# Fitting a nanobody to the loops of a FeoA-like protein

A surface made largely of loops poses a mixed chemical problem. Nonpolar side chains lie beside charges and exposed backbone, so a binder must cover the greasy parts while replacing the hydrogen bonds that polar groups make with water. Here that surface belongs to the ferrous iron transporter FeoA-like domain-containing protein from Pseudovibrio, and the binder is a 118-residue nanobody.

Target sequence: MSSGEQPQSGPLHEAPLNHPLRIVRLGRTRMDAVHLRSLGLTENQQLTVLRGNKNQPRVIASGANRVALGVDLARTITVEVA

Starting nanobody: QVQLVESGGGLVQPGGSLRLSCAASGFTFDDYDMNWYRQVPGQGLEWVTSISDAGFPIYADSVKGRFTVSRDNPKSTVSLQMNSLKPEDTGVYYCMAQDLADPDLLHWGQGTQVTVSS

The two are predicted to dock like this:
Amino acid sequence: MSSGEQPQSGPLHEAPLNHPLRIVRLGRTRMDAVHLRSLGLTENQQLTVLRGNKNQPRVIASGANRVALGVDLARTITVEVA
Amino acid sequence: QVQLVESGGGLVQPGGSLRLSCAASGFTFDDYDMNWYRQVPGQGLEWVTSISDAGFPIYADSVKGRFTVSRDNPKSTVSLQMNSLKPEDTGVYYCMAQDLADPDLLHWGQGTQVTVSS
């Protein structure tokens, strides 16, 4: 778990609120990726985390859409600063 | 009583370094994202860096590679190591805490002056 050193990428469930992020990797497995795509998420998509801590579901926004993601699924998404 | 107190500012020459600190009290530090903003003369308030409750840092392009944010949850502090300082980094640096359960709840410190000048 990065703690303030260099990387500006990491798992979505640990990302700060209210900053534009971009999806770098969608899921750890094919089943994760299929599930995430069914929710309307894709690689390179920009999103913002609106609510939630590292142990709670995350509410994310992409354009007008809002998606609630549980911790297990959110940790499979890698994001970076957009 | 919520309180954020910044320290560590000062006058430094270009290329120098400073370490800012923000001591927090009156809330559960672990449940907050921590942020640094700066007020640059002649410009508005500018976001500098954030570090999530989990320690996930993000940086503005203008400071990436030069500044490092960190947090010490047991001590309720967030720090900003500023290296390779430029005159453009001059400003008042503010610590801000955002409640992850109630994201409209923001707490701001009073700021610490950083001046980078020959």
């Amino acid at each position: 778990m990065s703690s303030g050193e260099q990387p500006q990428s990491g798992p979505l469930h640990e990302a700060p609120l209210n900053h534009p992020l971009r999806i770098v990797r969608l899921g750890r497995t094919r089943m994760d990726a299929v599930h995430l795509r069914s929710l309307g998420l894709t690689e390179n998509q920009q999103l913002t985390v609106l609510r939630g801590n590292k142990n709670q579901p995350r509410v994310i926004a992409s354009g007008a859409n809002r998606v609630a993601l549980g911790v297990d699924l959110a940790r499979t998404i890698t994001v970076e600063v957009a | 009583q919520v309180q954020l107190v910044e320290s560590g500012g000062g006058l430094v020459q270009p290329g120098g370094s400073l370490r800012l600190s923000c001591a927090a009290s009156g809330f559960t530090f672990d449940d907050y994202d921590m942020n640094w903003y700066r007020q640059v003369p002649g410009q508005g308030l500018e976001w500098v860096t954030s570090i999530s409750d989990a320690g996930f840092p993000i940086y503005a392009d203008s400071v990436k590679g030069r500044f490092t944010v960190s947090r010490d949850n047991p001590k309720s502090t967030v720090s900003l190591q500023m290296n390779s300082l430029k005159p453009e980094d001059t400003g008042v640096y503010y610590c801000m805490a955002q409640d992850l359960a109630d994201p409209d709840l923001l707490h701001w410190g009073q700021g610490t002056q950083v001046t980078v000048s020959s």

The structures are computed, and every effect on binding is a prediction rather than a measurement. Numbering is sequential along each chain, with no antibody scheme. Target residues are always labelled as such, and all others belong to the nanobody.

At the outset, CDR2 lies across target E14 to H19 and nearby segments, CDR1 meets target P16 and L17, and CDR3 reaches from target L17 to the loop around target N53. Each candidate is built on and compared with the baseline, the best design so far. Its mutations carry forward only if it becomes the new baseline.

## F to T at position 56

Once T replaces F at position 56, predicted affinity is far lower. In CDR2, the F56 ring rests against target Q8, S9, G10, E14, A15, P16 and V79. Threonine is probably too small to span this patch, although the candidate cannot be placed reliably enough to inspect its contacts.

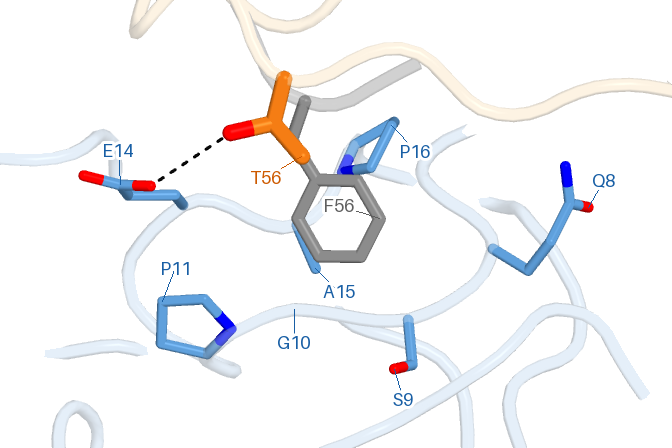
F to T at position 56, with the old side chain in gray, the new one in orange, and target residues including Q8, E14 and P16 in blue. Throughout, dashed lines are the polar contacts of just the one model drawn; the text counts only contacts that most of the models share.

## Q to G at position 98

When Q to G at position 98 is introduced, the modelled complex is weaker. Q98, in CDR3, lies against target L17 and hydrogen bonds to target N18, while glycine keeps no lasting contact. L100 and P103 also lose contacts, suggesting that glutamine helps organize the loop. A new salt bridge from D53 to target K54 does not make up the difference.

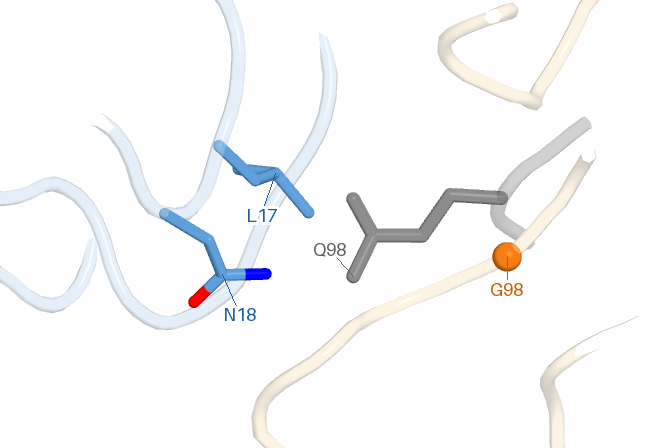
Q to G at position 98, beside target L17 and N18.

## D to Y at position 31 and S to D at position 52

The thing to know about D to Y at position 31 with S to D at position 52 is that the pair greatly weakens the predicted interaction. D31 only grazes target N53, whereas S52 sits against target P16 and hydrogen bonds to the backbone of target E14. Aspartate lacks serine's donor and brings negative charge near a glutamate. That is a plausible cause, but no dependable bound structure emerges and the tyrosine may contribute.

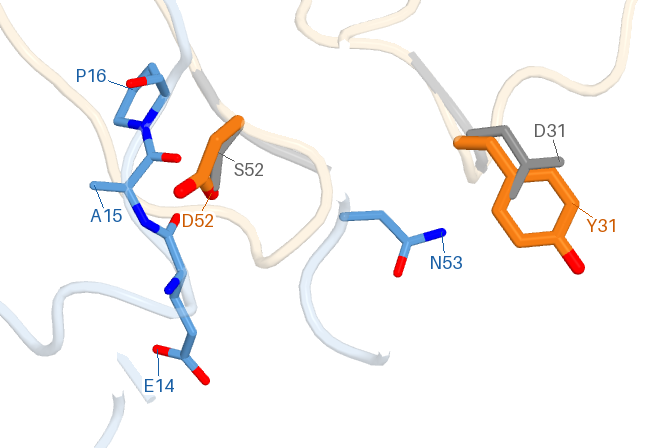
S to D at position 52 and D to Y at position 31, laid onto the earlier design's pose near target E14, P16 and N53.

## D to S at position 31 and A to W at position 54

With D to S at position 31 and A to W at position 54, expected affinity is about unchanged. S31 has no stable partner. W54 keeps alanine's contacts with target E14 and K54 and adds target H13, but hydrogen bonds from D53 to the target K54 backbone and from K64 to target Q8 disappear. Gains and losses may cancel, and the baseline stands.

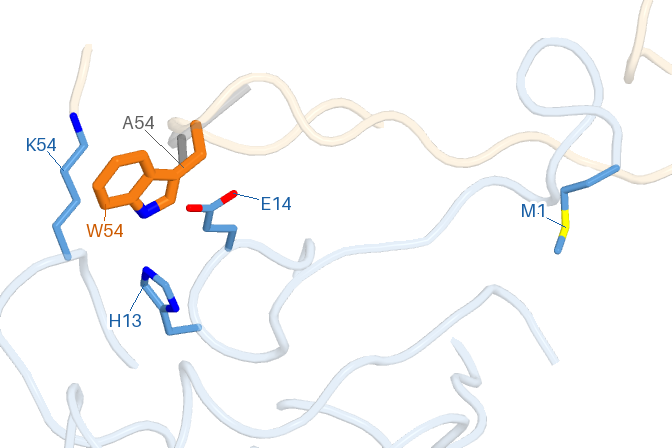
A to W at position 54, near target H13, E14 and K54.

## F to R at position 56 and P to K at position 57

When F to R at position 56 accompanies P to K at position 57, the computed complex is far weaker. Flexible cations replace both the aromatic ring and a proline that touches target G4. The bound arrangement is uncertain, but burying charge where the ring sits is likely to be costly.

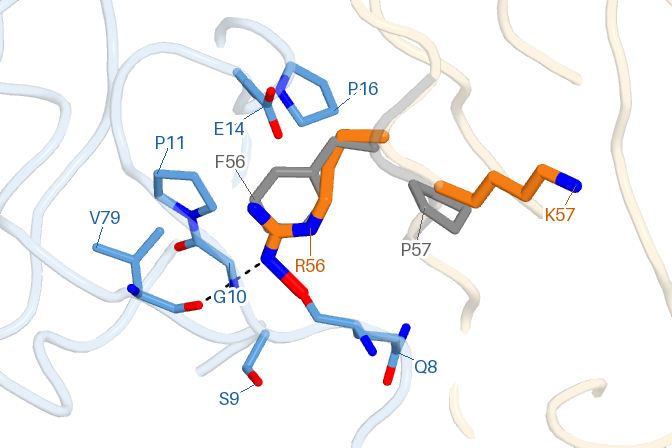
F to R at position 56 and P to K at position 57, near target Q8, P16 and V79.

## D to F at position 33

Changing D to F at position 33 sharply weakens the predicted interaction. D33, in CDR1, touches target P16 and hydrogen bonds to the backbone of target L17. Phenylalanine cannot make that bond and may be too bulky, though there is no trustworthy placement to confirm this.

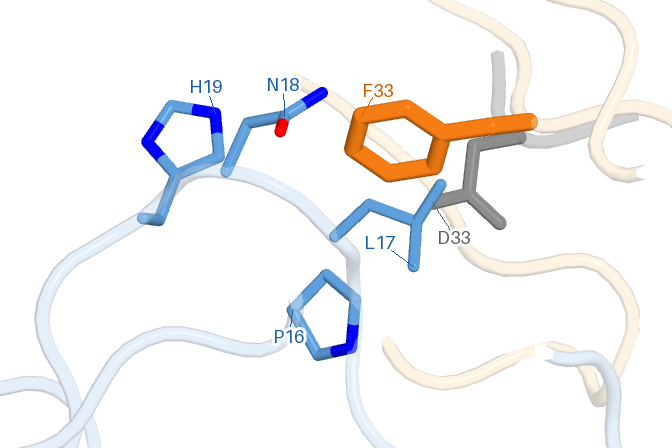
D to F at position 33, facing target P16 through H19.

## S to M at position 50 and L to P at position 100

Once S to M at position 50 and L to P at position 100 are in the sequence, predicted affinity is much lower. S50 hydrogen bonds to target H19, and the L100 backbone bonds to that of target G52. Methionine removes the hydroxyl, while proline removes a backbone NH and constrains CDR3. Either could be responsible, and the new contacts cannot be assigned.

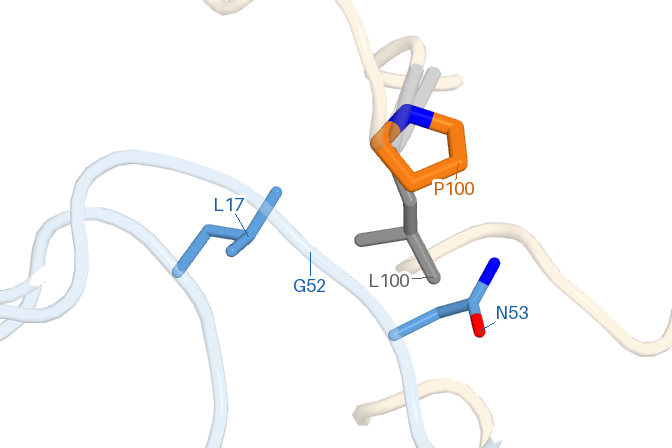
L to P at position 100, beside target L17, G52 and N53.

## L to T at position 100 and L to K at position 106

When L to T at position 100 and L to K at position 106 are introduced, the modelled complex is tighter. T100 retains the packing against target L17 and N53 and the backbone bond to target G52, and it adds a hydrogen bond to target N53. Position 106 has no persistent target contact before or after, so threonine is the likelier contributor, though it is not tested alone. Both mutations enter the baseline.

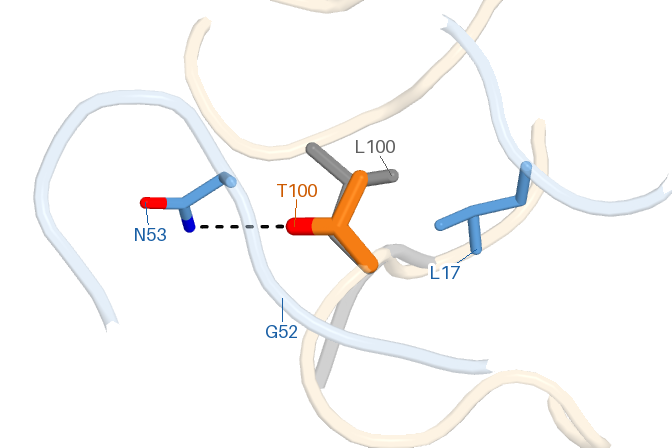
L to T at position 100, with target L17, G52 and N53.

## I to T at position 58

Changing I to T at position 58 weakens the predicted interaction. I58, in CDR2, covers target P16, H19 and V81. Threonine still touches target P16 and V81 but trades packing on the histidine for a hydrogen bond. Nonpolar coverage appears to be worth more here than an added polar link.

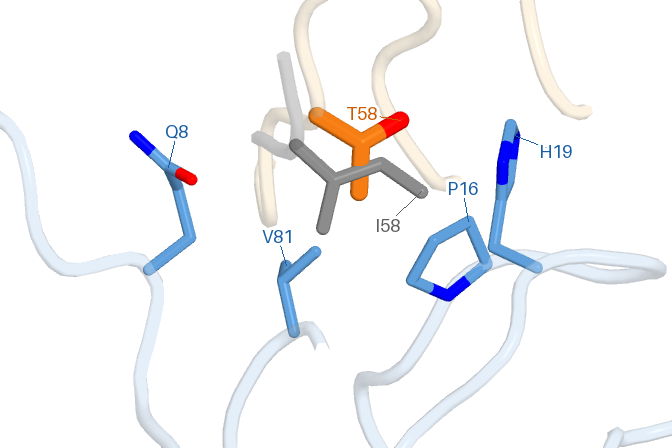
I to T at position 58, among target P16, H19 and V81.

## F to N at position 56

Once N replaces F at position 56, computed affinity is far lower. Of the broad patch beneath the ring, asparagine reaches only target E14, and D33 also loses its packing against target P16. Together with the threonine result, this suggests a need for a large nonpolar face.

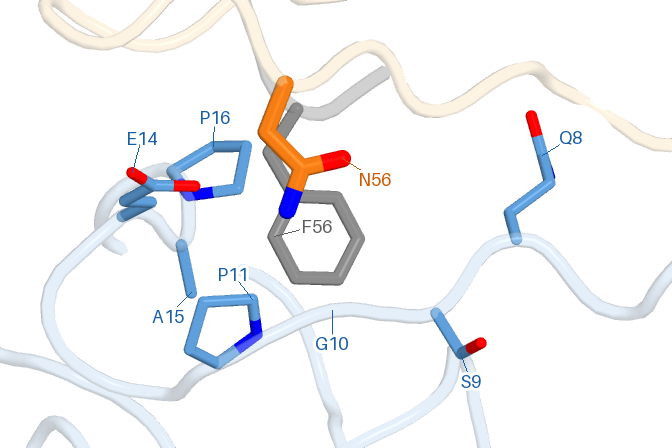
F to N at position 56, near target Q8, E14 and P16.

## A to K at position 54

When A to K at position 54 is introduced, the predicted complex is weaker. Like alanine, the lysine touches target E14 and K54, but D53 loses contacts with target N53 and K54, and Y59 loses packing against target Q8. The tolerated tryptophan candidate also lacks the D53 hydrogen bond, so that loss alone is a poor explanation. Positive charge beside target K54 may add a penalty.

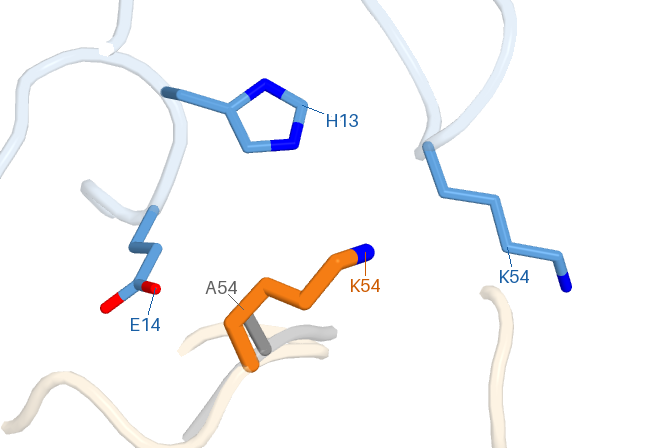
A to K at nanobody position 54, near target H13, E14 and K54.

## A to L at position 101

The thing to know about A to L at position 101 is that it strengthens the predicted interaction. In CDR3, alanine's backbone hydrogen bond to target R51 gives way to leucine packing against target G52 and Q56. The longer side chain probably covers surface that a methyl group cannot reach. L101 joins T100 and K106 in the baseline.

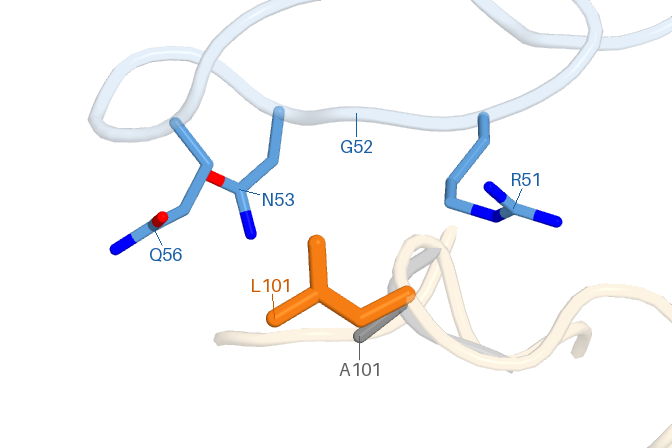
A to L at position 101, beside target R51, G52 and Q56.

## P to A at position 57 and D to E at position 102

With P to A at position 57 and D to E at position 102, expected affinity is essentially unchanged. In this baseline P57 only brushes target P7 and Q8. A57 touches target G4, whose backbone gains a hydrogen bond from Y59, while neither acid at position 102 engages the target steadily. These new contacts near the target's N terminus seem to add little, and neither mutation is kept.

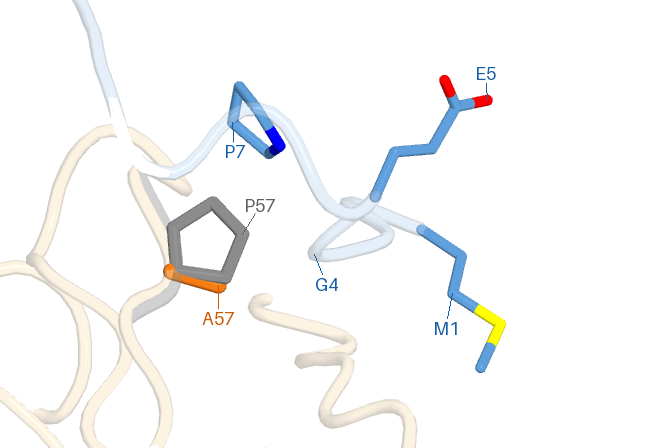
P to A at position 57, near target G4, E5 and P7.

## I to L at position 58 and T to L at position 100

When I to L at position 58 accompanies T to L at position 100, the modelled complex is far weaker. L58 keeps isoleucine's partners and adds target L21. However, L100 gives up the hydrogen bond to target N53, W47 loses its bond to target H19, and L101 leaves target G52. The result fits a useful role for the T100 hydroxyl without isolating it.

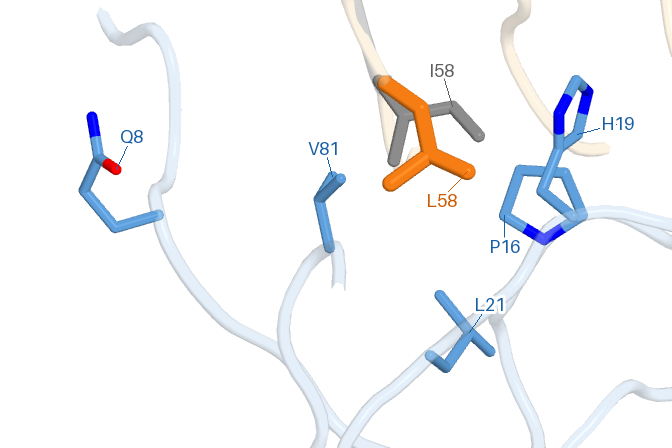
I to L at position 58, among target P16, H19, L21 and V81.

## S to N at position 52 and T to S at position 100

Combining S to N at position 52 with T to S at position 100 greatly weakens the computed interaction. N52 adds a hydrogen bond to the target A15 backbone, but D33 loses target P16 and L17, and W47 loses its bond to target H19. S100 keeps threonine's hydrogen bonds without its packing against target L17 and N53. Both crowding at position 52 and the missing methyl at position 100 may matter.

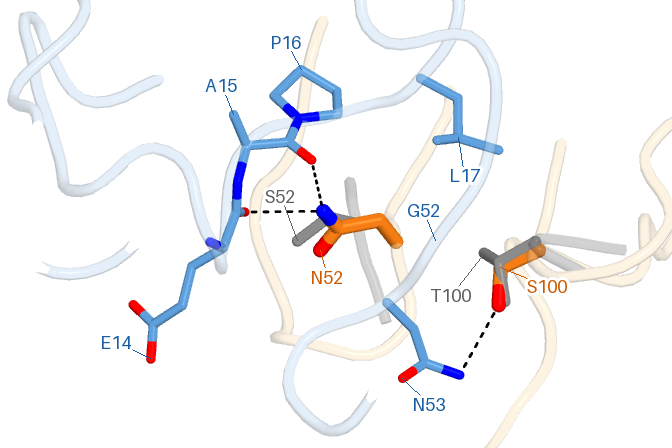
S to N at position 52 and T to S at position 100, with target E14, A15, L17 and N53.

## P to A at position 57 and I to L at position 58

Once P to A at position 57 and I to L at position 58 are in the sequence, predicted affinity is about the same, and the baseline stays. A57 skims target Q8, and L58 covers target P16 and H19 but not V81. At target H19, S50 gains packing while W47 loses its hydrogen bond. Since L58 is tolerated here, the large drop when it accompanies L100 probably reflects the loss of T100 or the combination.

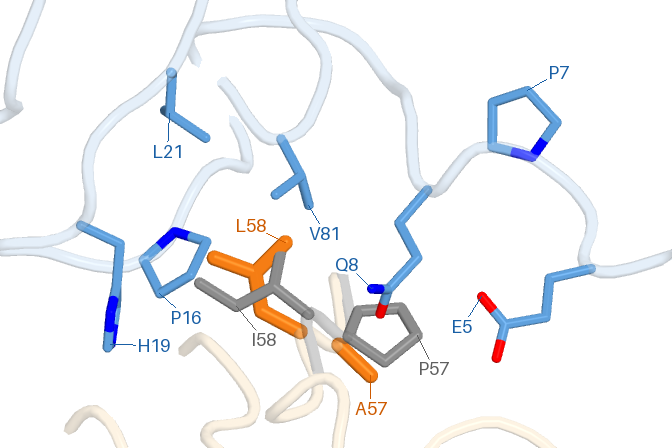
P to A at position 57 and I to L at position 58, near target Q8, P16, H19 and V81.

## S to G at position 52 and T to S at position 100

When S to G at position 52 and T to S at position 100 are introduced, the predicted complex is much weaker. Glycine loses the hydrogen bond to the target E14 backbone and scarcely reaches target P16. S100 again keeps its hydrogen bonds but loses packing. Both side chains may be too small, although their effects cannot be separated.

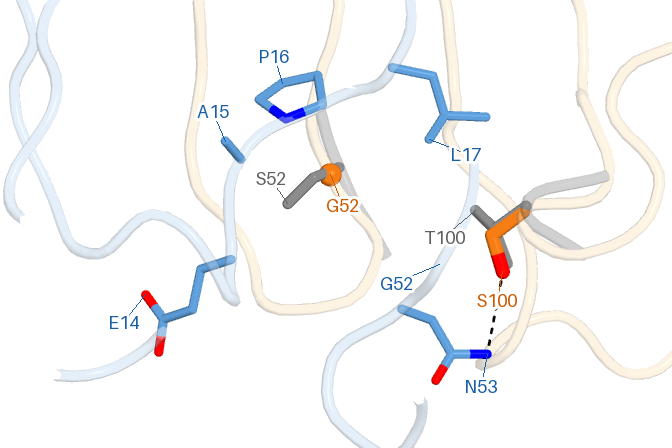
S to G at position 52 and T to S at position 100, with target E14, P16, L17 and N53.

## What this target wants from a binder

The best design carries L to T at position 100, A to L at position 101 and L to K at position 106. It is predicted to bind far better than the starting nanobody, and its interface is modelled with confidence.

Final nanobody: QVQLVESGGGLVQPGGSLRLSCAASGFTFDDYDMNWYRQVPGQGLEWVTSISDAGFPIYADSVKGRFTVSRDNPKSTVSLQMNSLKPEDTGVYYCMAQDTLDPDLKHWGQGTQVTVSS

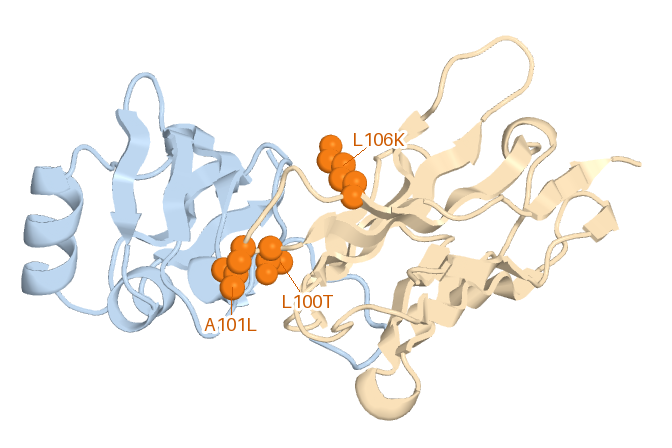
The final complex, with the target in pale blue, the nanobody in pale orange, and side chains that differ from the start as orange spheres.

The predictions favor nonpolar cover around target P16, from an aromatic ring at position 56 and an aliphatic side chain at position 58. Beside these, they favor keeping the compact polar residues D33, S50 and S52, which hydrogen bond to the target's backbone or to its H19. In CDR3, they favor glutamine at position 98 to reach target N18, leucine at position 101 against target G52 and Q56, and probably threonine at position 100, which combines packing with a hydrogen bond to target N53.

Positions 57 and 102 appear more permissive, position 54 accommodates alanine or tryptophan, and K106 has no demonstrated role of its own. The predictions argue against polar replacements at positions 56 and 58, a bulky ring at 33, lysine at 54 and glycine at 98. Every candidate that replaces S52 also fares poorly, though always alongside another mutation. On this surface, an extra hydrogen bond seems to help only when the surrounding packing largely survives.